# Side-chain replacements in a minibinder against a Vibrio DUF7709 protein

The starting design was a 78-residue, three-helix minibinder modelled against a DUF7709 domain-containing protein from Vibrio, or possibly one domain of it.

Target sequence: MDKNTSLAQQLSAVNHKIVVEGQVLPIVTLKDGTKIPTGTVGAMLHNIIRYNEGERGEVVQDLKLAIPALASFGLFELFTPEEWILGDNPGRCFVGHLAQVYIEQGTVEGFKGK

Starting design: SEKEERRERVFMNFFASAMILLIELREEAEESGGSPRETRRRIREKFIEELIEMIEEIEDDEVFAEFKRFFRDLFGPP

Predicted starting complex, target first:
Amino acid sequence: MDKNTSLAQQLSAVNHKIVVEGQVLPIVTLKDGTKIPTGTVGAMLHNIIRYNEGERGEVVQDLKLAIPALASFGLFELFTPEEWILGDNPGRCFVGHLAQVYIEQGTVEGFKGK
Amino acid sequence: SEKEERRERVFMNFFASAMILLIELREEAEESGGSPRETRRRIREKFIEELIEMIEEIEDDEVFAEFKRFFRDLFGPP
């Protein structure tokens, strides 16, 4: 029932789709030992663009995968989900909704973006 | 193209640095204590200030415009 693939490994796979060949970005370790690839923010921005271009499926899954990591280093404490939702950028709004659900429920599983 | 690859490399490095900066500022604030609301405001202001300085060091006008757009997408007003 447990995690067989670490979040860092899953995020690295997402980030690898975007990172230029030969580019190596560091992984940070938070105080609690959590490891987060530093490409996670850039990958999210890339996927917001793809979302705005109409892509779904993989883009949605990759955005969902990033939410717990983005939350863990305090992104949504500094820039609240409400701020992301209020704009006129659909992908940013979608991320804001994902963040809000994650903060309230501890998971983004099942969120469809009503 | 080489120009597109260079822009993507700079993009990914920039936002990796932004993420590291945010984490460092948050950890520093946790050591200081203080009210959560005031700490959030202070960290946000410092973070935005430092990111703007990083963007202003960009010499290529096209890269500059792209980073301003992405900065707005992440941190801009609604």
């Amino acid at each position: 029932m447990d995690k067989n693939t670490s979040l860092a490994q899953q995020l690295s796979a997402v980030n690898h789709k975007i990172v230029v060949e030969g580019q190596v970005l560091p992984i940070v370790t938070l105080k609690d030992g959590t490891k987060i690839p530093t490409g996670t923010v850039g990958a999210m921005l890339h996927n917001i663009i793809r979302y705005n271009e109409g892509e779904r499926g993989e883009v949605v899954q990759d955005l969902k995968l990033a939410i717990p990591a983005l939350a863990s280093f305090g992104l949504f404490e500094l820039f609240t989900p409400e701020e992301w939702i209020l704009g006129d950028n659909p992908g940013r709004c979608f991320v804001g909704h994902l963040a809000q659900v994650y903060i309230e429920q501890g998971t983004v599983e099942g969120f469809k973006g009503k | 193209s080489e120009k597109e690859e260079r822009r993507e490399r700079v993009f990914m490095n920039f936002f990796a640095s932004a993420m590291i900066l945010l984490i460092e500022l948050r950890e520093e604030a946790e050591e200081s204590g203080g009210s959560p609301r005031e700490t959030r405001r202070r960290i946000r202001e410092k973070f935005i200030e430092e990111l703007i300085e990083m963007i202003e060091e960009i010499e290529d006008d096209e890269v500059f415009a792209e980073f301003k757009r992405f900065f707005r997408d992440l941190f801009g007003p609604p």

All structures were computed, and the effect of each replacement was inferred from the predicted interface rather than measured.

Binder helix 1 ran across a largely nonpolar surface, from target Val20 past Thr38 to Phe73. Helix 2 lay against target Leu78 and Phe79, and helix 3 reached target Leu45, Trp84 and Arg92. Each trial modified the incumbent, the best design up to that point. Residues below are the binder's unless assigned to the target.

## Helix 1 and the flanking contacts

In trial 1, with Ile20 to Thr, Ile23 to Leu and Phe75 to Trp, the binder was predicted to hold the target less firmly. Ile20 had rested on target Thr38, Ile23 on target Val28, Leu30 and Phe73, and Phe75 on target Phe79. The variant could not be placed reliably, so added polarity, altered branching and a larger ring all remained possible causes.

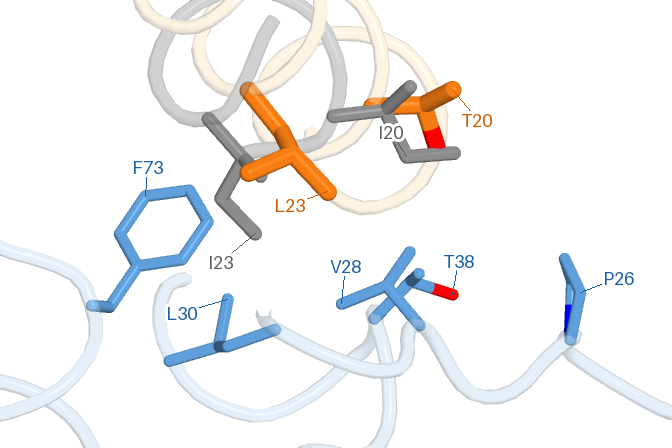
Ile23 to Leu and Ile20 to Thr near target Val28, Leu30, Thr38 and Phe73, with old side chains gray, new ones orange and target residues blue. Throughout, dashed lines are the polar contacts of just the one model drawn; the text goes by what most predictions agree on, which may be fewer bonds.

In trial 2, the predicted affinity of the Glu8 to Ile variant came out ahead of the incumbent's. Glu8 had hydrogen-bonded to target His46, whereas Ile8 packed against target Ile18 and Val20. Covering this nonpolar patch apparently outweighed losing both the hydrogen bond and a contact between Leu22 and target Leu75. Ile8 was carried forward.

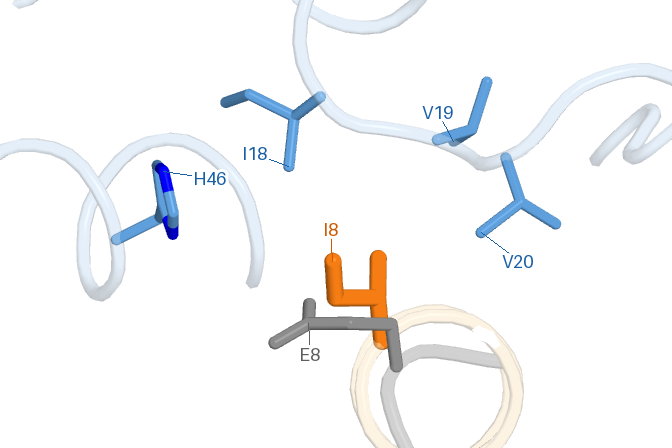
Glu8 to Ile beside target Ile18, Val19, Val20 and His46.

In trial 3, Ile20 to Leu with Arg44 to Glu weakened predicted binding. Leu20 still touched target Thr38. On helix 2, Arg44 had formed a salt bridge with target Glu83, bonded to the backbone of target Leu78 and lain against target Leu78 and Phe79. Glu44 kept only the packing on target Leu78. Reversing the charge beside an acidic residue was the likelier cause, although it was not tested alone.

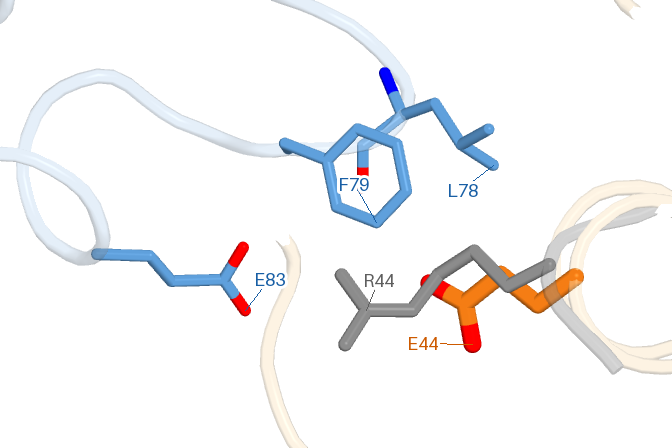
Arg44 to Glu beside target Leu78, Phe79 and Glu83.

In trial 4, Asn13 to Met, Ile23 to His and Phe75 to Glu left the design a far weaker predicted binder. Asn13 had hydrogen-bonded to target Gln23, while Ile23 and Phe75 had covered nonpolar surface. No dependable pose emerged. Losing the amide or bringing polar groups against hydrophobic patches could each have contributed.

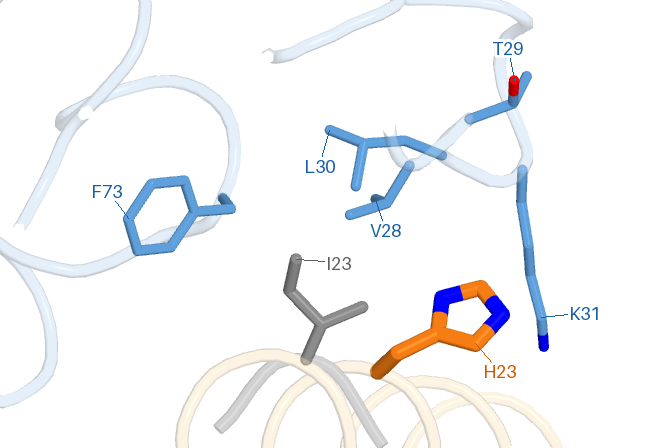
Ile23 to His near target Val28, Leu30 and Phe73, with the variant laid onto the earlier design's pose.

After Arg26 to Ser and Leu74 to Val in trial 5, the design was expected to bind much like the incumbent, which stayed. Arg26 had made a salt bridge to target Glu77 and a hydrogen bond to the backbone of target Phe73; Ser26 only grazed the surface. Val74 retained the packing against target Leu45 and Trp84 and added a backbone hydrogen bond to target Arg92. Either Arg26 contributed little, or the changes offset each other.

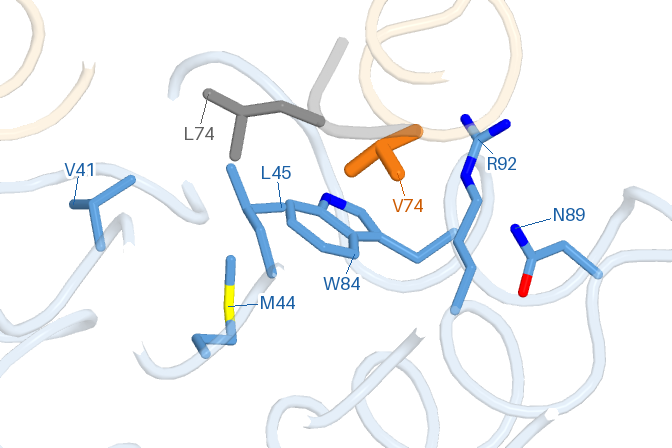
Leu74 to Val near target Leu45, Trp84 and Arg92.

## The first half of helix 1

With Phe15 to Met, Ala16 to Glu and Leu22 to Phe in place, the trial 6 design was predicted to bind far worse. Phe15 had covered target Val41, Gly42 and Leu45, Ala16 had sat against target Leu25 and Thr38, and Leu22 had met target Phe73 and Leu78. The new contacts were too uncertain to read. A charged glutamate may have fitted poorly where a methyl group had been, but the other replacements could not be excluded.

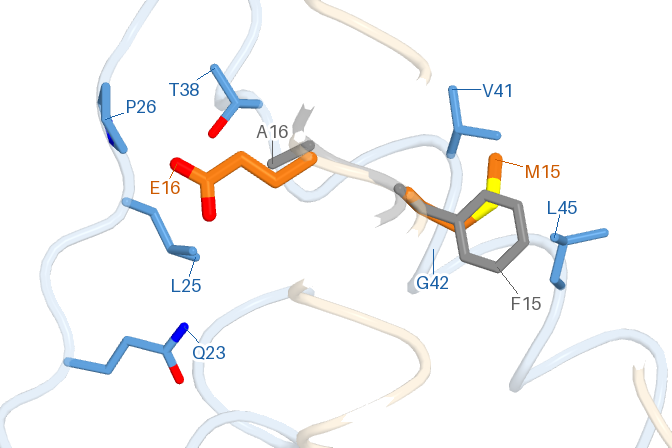
Phe15 to Met and Ala16 to Glu near target Leu25, Thr38, Val41 and Leu45.

In trial 7, with Met12 to Tyr and Asn13 to Trp, the modelled binder held the target far less firmly. Met12 had reached among target Ile18, Val19 and Leu25 and lain over target Gly39 and Gly42. Glycines let a side chain approach a helix closely, and bulky rings here and in place of Asn13 may have obstructed that approach. There was no reliable pose to confirm this.

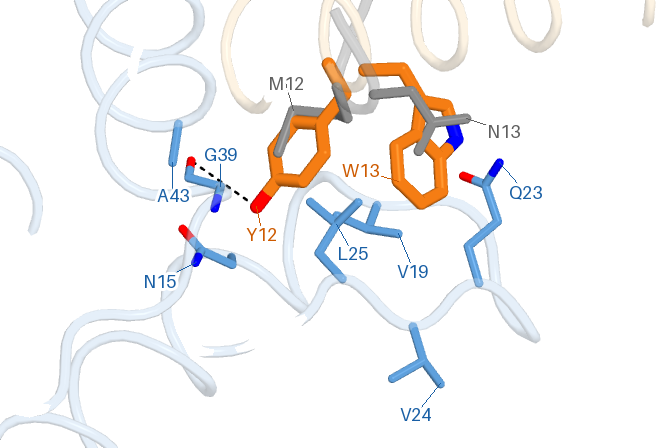
Met12 to Tyr and Asn13 to Trp near target Val19, Gln23, Leu25 and Gly39.

In trial 8, the computed affinity of the variant with Phe11 to Arg, Met12 to Val and Leu74 to Tyr came out far behind. Phe11 had packed against target Gly42 and Leu45, and Leu74 against target Leu45 and Trp84. The variant's placement was uncertain. A charge on nonpolar surface, a shorter reach at position 12 and extra bulk at position 74 were all plausible costs.

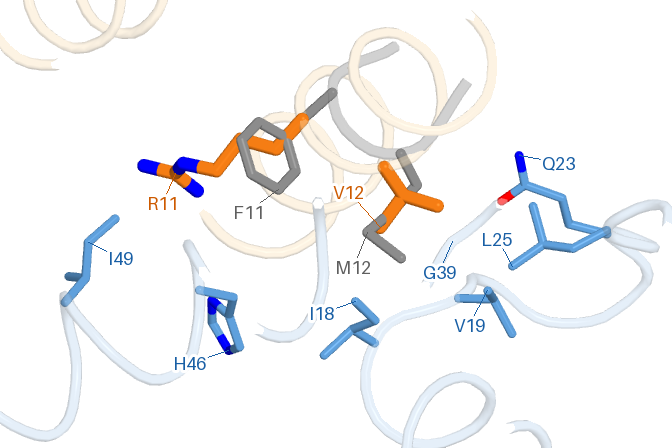
Met12 to Val and Phe11 to Arg near target Ile18, Leu25, Gly39 and His46.

In trial 9, Glu5 to Trp with Met12 to Gly greatly weakened predicted binding. Glu5 had touched target Val20 at the edge of the interface. Glycine removed the side chain that had spanned target Ile18 to Gly42, and it also tends to destabilize helices. That seemed the larger disturbance, although no trustworthy pose was obtained and the tryptophan may have contributed.

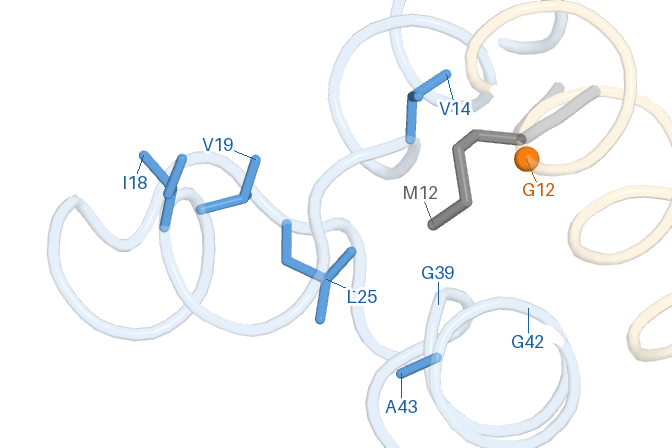
Met12 to Gly among target Ile18, Val19, Leu25, Gly39 and Gly42.

In trial 10, Met12 to Leu and Leu22 to Val left a far weaker binder in the prediction. Both replacements were hydrophobic, yet no clear binding position remained. Leucine branches where methionine is slender, and valine may have fallen short of target Phe73 and Leu78. Shape and reach therefore appeared to matter at one or both sites.

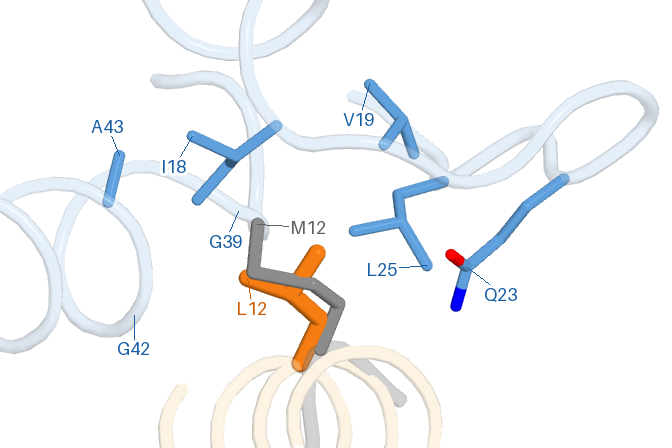
Met12 to Leu among target Ile18, Val19, Leu25, Gly39 and Gly42.

## Helix 3 and the edges of the interface

After Arg9 to Gln and Phe70 to Asn in trial 11, predicted binding ended up about level with the incumbent's. Gln9 preserved the packing against target Val20 and Gln23 and the backbone hydrogen bond to the latter. Phe70 had leaned on target Ile49, which Asn70 only brushed, while Met12 gained contact with target Ala43. The ring at position 70 seemed dispensable, but neither replacement was kept.

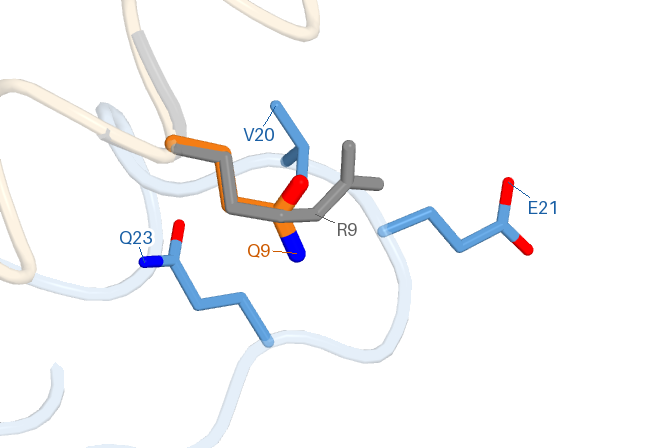
Arg9 to Gln beside target Val20, Glu21 and Gln23.

With Glu27 to Lys, Ile43 to Gln and Phe75 to Tyr in place, the trial 12 design was expected to bind about the same. Lys27 kept only marginal contact with target Lys31, as might be expected of like charges. Gln43 and Tyr75 still met target Leu78 and Phe79, respectively, and Leu22 regained target Leu75. The preserved packing may explain the tolerance, and the incumbent stood.

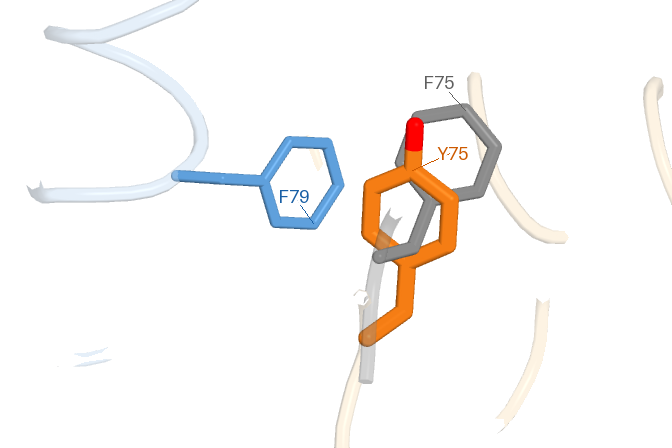
Phe75 to Tyr beside target Phe79.

In trial 13, with Phe70 to Ile and Leu74 to His, the binder was predicted to hold the target more firmly. Ile70 gave up target Ile49 and only skimmed target Leu45. His74 stayed on target Leu45, exchanged target Trp84 for Ile48 and Arg92, and hydrogen-bonded to that arginine. Elsewhere, Arg40 lost its bond to the backbone of target Glu77. A ring able both to pack and to hydrogen-bond plausibly suited the mixed surface at position 74, though its effect was not isolated. Both replacements were carried forward.

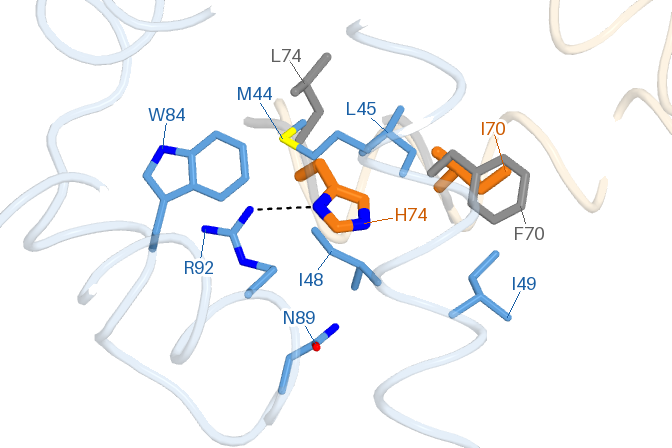
Leu74 to His and Phe70 to Ile near target Leu45, Ile48, Ile49, Trp84 and Arg92.

In trial 14, the computed affinity of the Arg9 to Lys variant came out about even. Lys9 reproduced the contacts with target Val20 and Gln23, as glutamine had. The hydrogen bond came from the binder's backbone, which probably explained the indifference among these long polar side chains. Arg9 stayed.

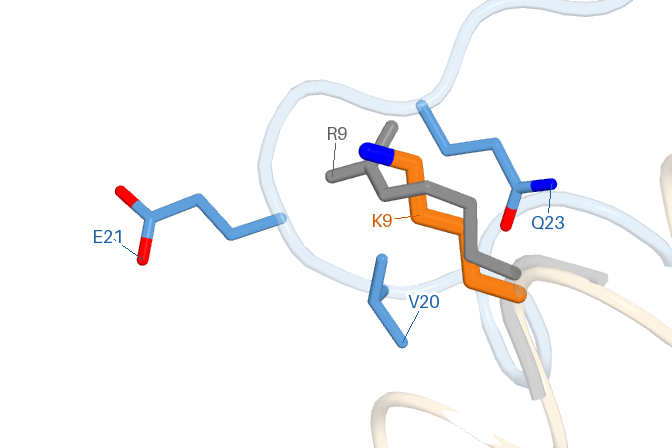
Arg9 to Lys beside target Val20, Glu21 and Gln23.

## Around target Thr38, Leu78 and Arg92

In trial 15, Ala16 to Ser with Arg40 to Lys strengthened predicted binding. Ser16 kept alanine's contacts with target Leu25 and Thr38 and added a hydrogen bond to the threonine. Lys40 touched target Leu78 but no longer target Glu77. A small hydroxyl that found a partner without crowding was the likelier source of the gain. Both replacements entered the incumbent.

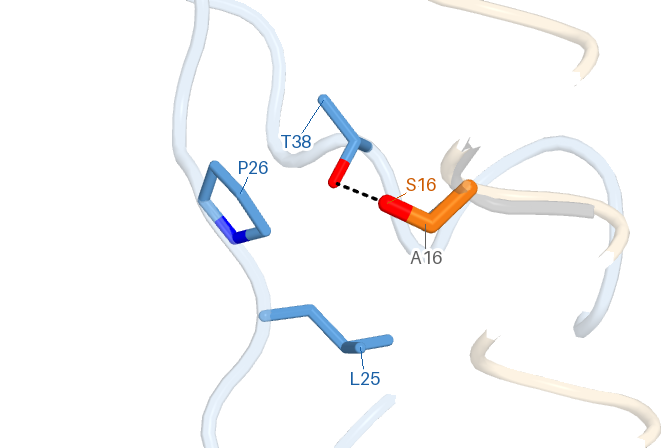
Ala16 to Ser beside target Leu25, Pro26 and Thr38.

In trial 16, Asp73 to Ile and Phe75 to Val left the design a far weaker predicted binder. The backbone of Asp73 had bonded to target Arg92, and Phe75 had rested on target Phe79; neither new residue held a consistent contact. His74, between them, also lost target Leu45 and Arg92. This end of helix 3 appeared to have shifted, and new contacts from Ile70 and Leu22 did not compensate.

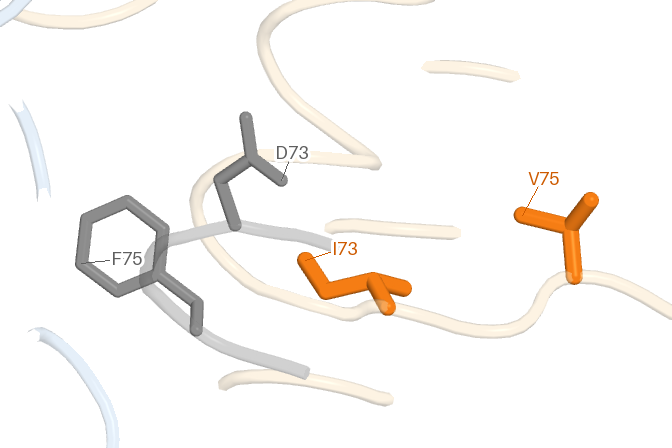
Asp73 to Ile and Phe75 to Val, with the old binder laid onto the new pose and no target residue near enough to draw.

After Lys40 to Arg and Glu66 to Phe in trial 17, the design was computed to bind much like the incumbent. Arg40 recovered contact with target Glu77, and Phe66 reached target Ile49 where glutamate had made no lasting contact. The added contacts brought no evident benefit, and neither replacement was retained.

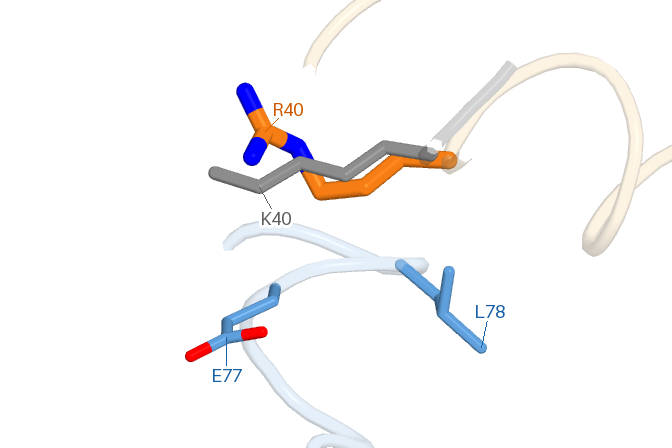
Lys40 to Arg beside target Glu77 and Leu78.

With Lys40 to Arg and His74 to Asn in place, the trial 18 design was expected to bind worse. Arg40 bonded to the backbone of target Glu77. Asn74 still touched target Leu45 and made a backbone hydrogen bond to target Arg92, but lacked histidine's packing against target Ile48 and Arg92. Because Arg40 had been tolerated in trial 17, losing the ring was the more probable cause.

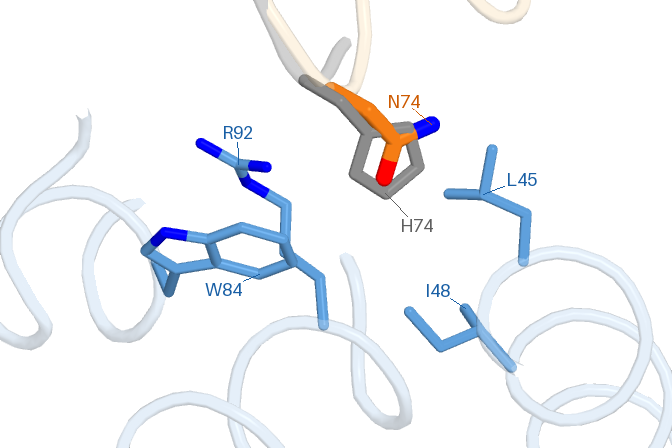
His74 to Asn near target Leu45, Ile48, Trp84 and Arg92.

In trial 19, with Leu22 to Met, Ile43 to Val and Asp73 to Glu, the modelled binder held the target more firmly. Met22 kept target Phe73 and Leu78 and extended to target Leu75 and Phe79. Val43 remained on target Leu78, although Lys40 left it. Glu73 retained the backbone bond to target Arg92 and added packing and a hydrogen bond with target Asn89. Longer reach at positions 22 and 73 may have helped, but the contributions could not be separated. All three were kept.

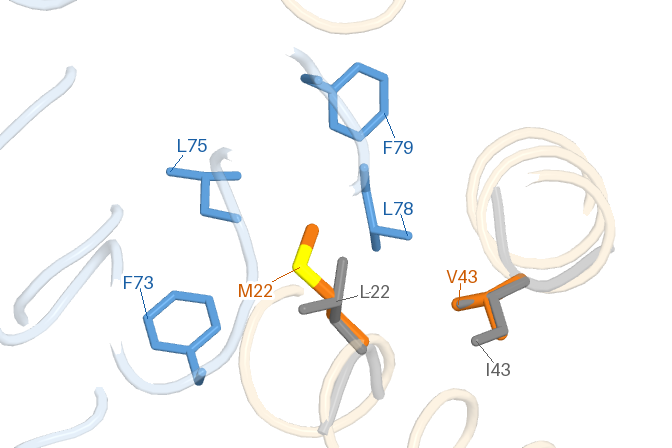
Leu22 to Met and Ile43 to Val near target Phe73, Leu75, Leu78 and Phe79.

## The whole interface

The trial 19 design was the best overall, with a confidently modelled interface and far stronger predicted binding than the start. It differed from the start by Ile8, Ser16, Met22, Lys40, Val43, Ile70, Glu73 and His74.

Final design: SEKEERRIRVFMNFFSSAMILMIELREEAEESGGSPRETKRRVREKFIEELIEMIEEIEDDEVFAEFKRIFREHFGPP

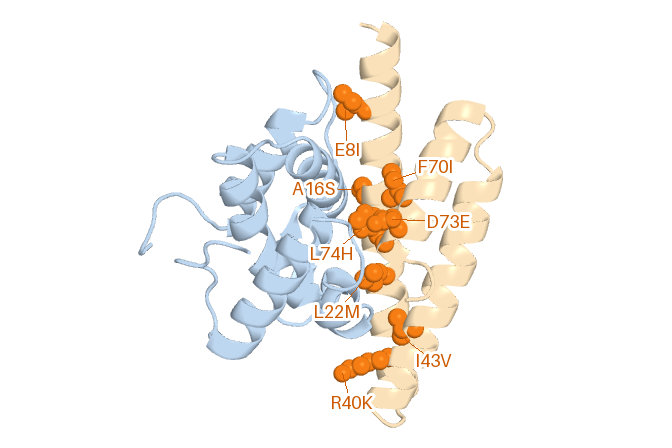
The final complex, with the target pale blue, the binder pale orange and side chains that differ from the start as orange spheres.

The predictions favored a closely fitted, mostly hydrophobic face on helix 1. Isoleucine at position 8, against target Ile18 and Val20, was the only gain isolated by a single replacement. Combined trials pointed to slender methionines at position 12, over target Gly39 and Gly42, and at position 22, within the target's Phe73 to Phe79 patch, with a small hydrogen-bonding residue at position 16. Phe11, Phe15, Ile20, Ile23 and the untested Met19 completed this face.

On the other helices, the predictions favored arginine at position 44 opposite target Glu83, glutamate at 73 reaching target Asn89, histidine at 74 beside target Arg92, and phenylalanine or tyrosine at 75 against target Phe79. Positions 9, 40, 43 and 70 appeared more permissive. The changes to avoid, each seen only alongside others, were replacing Met12 or Ile23, placing charges on the nonpolar face, reversing the charge at position 44, and removing the ring of His74 or Phe75.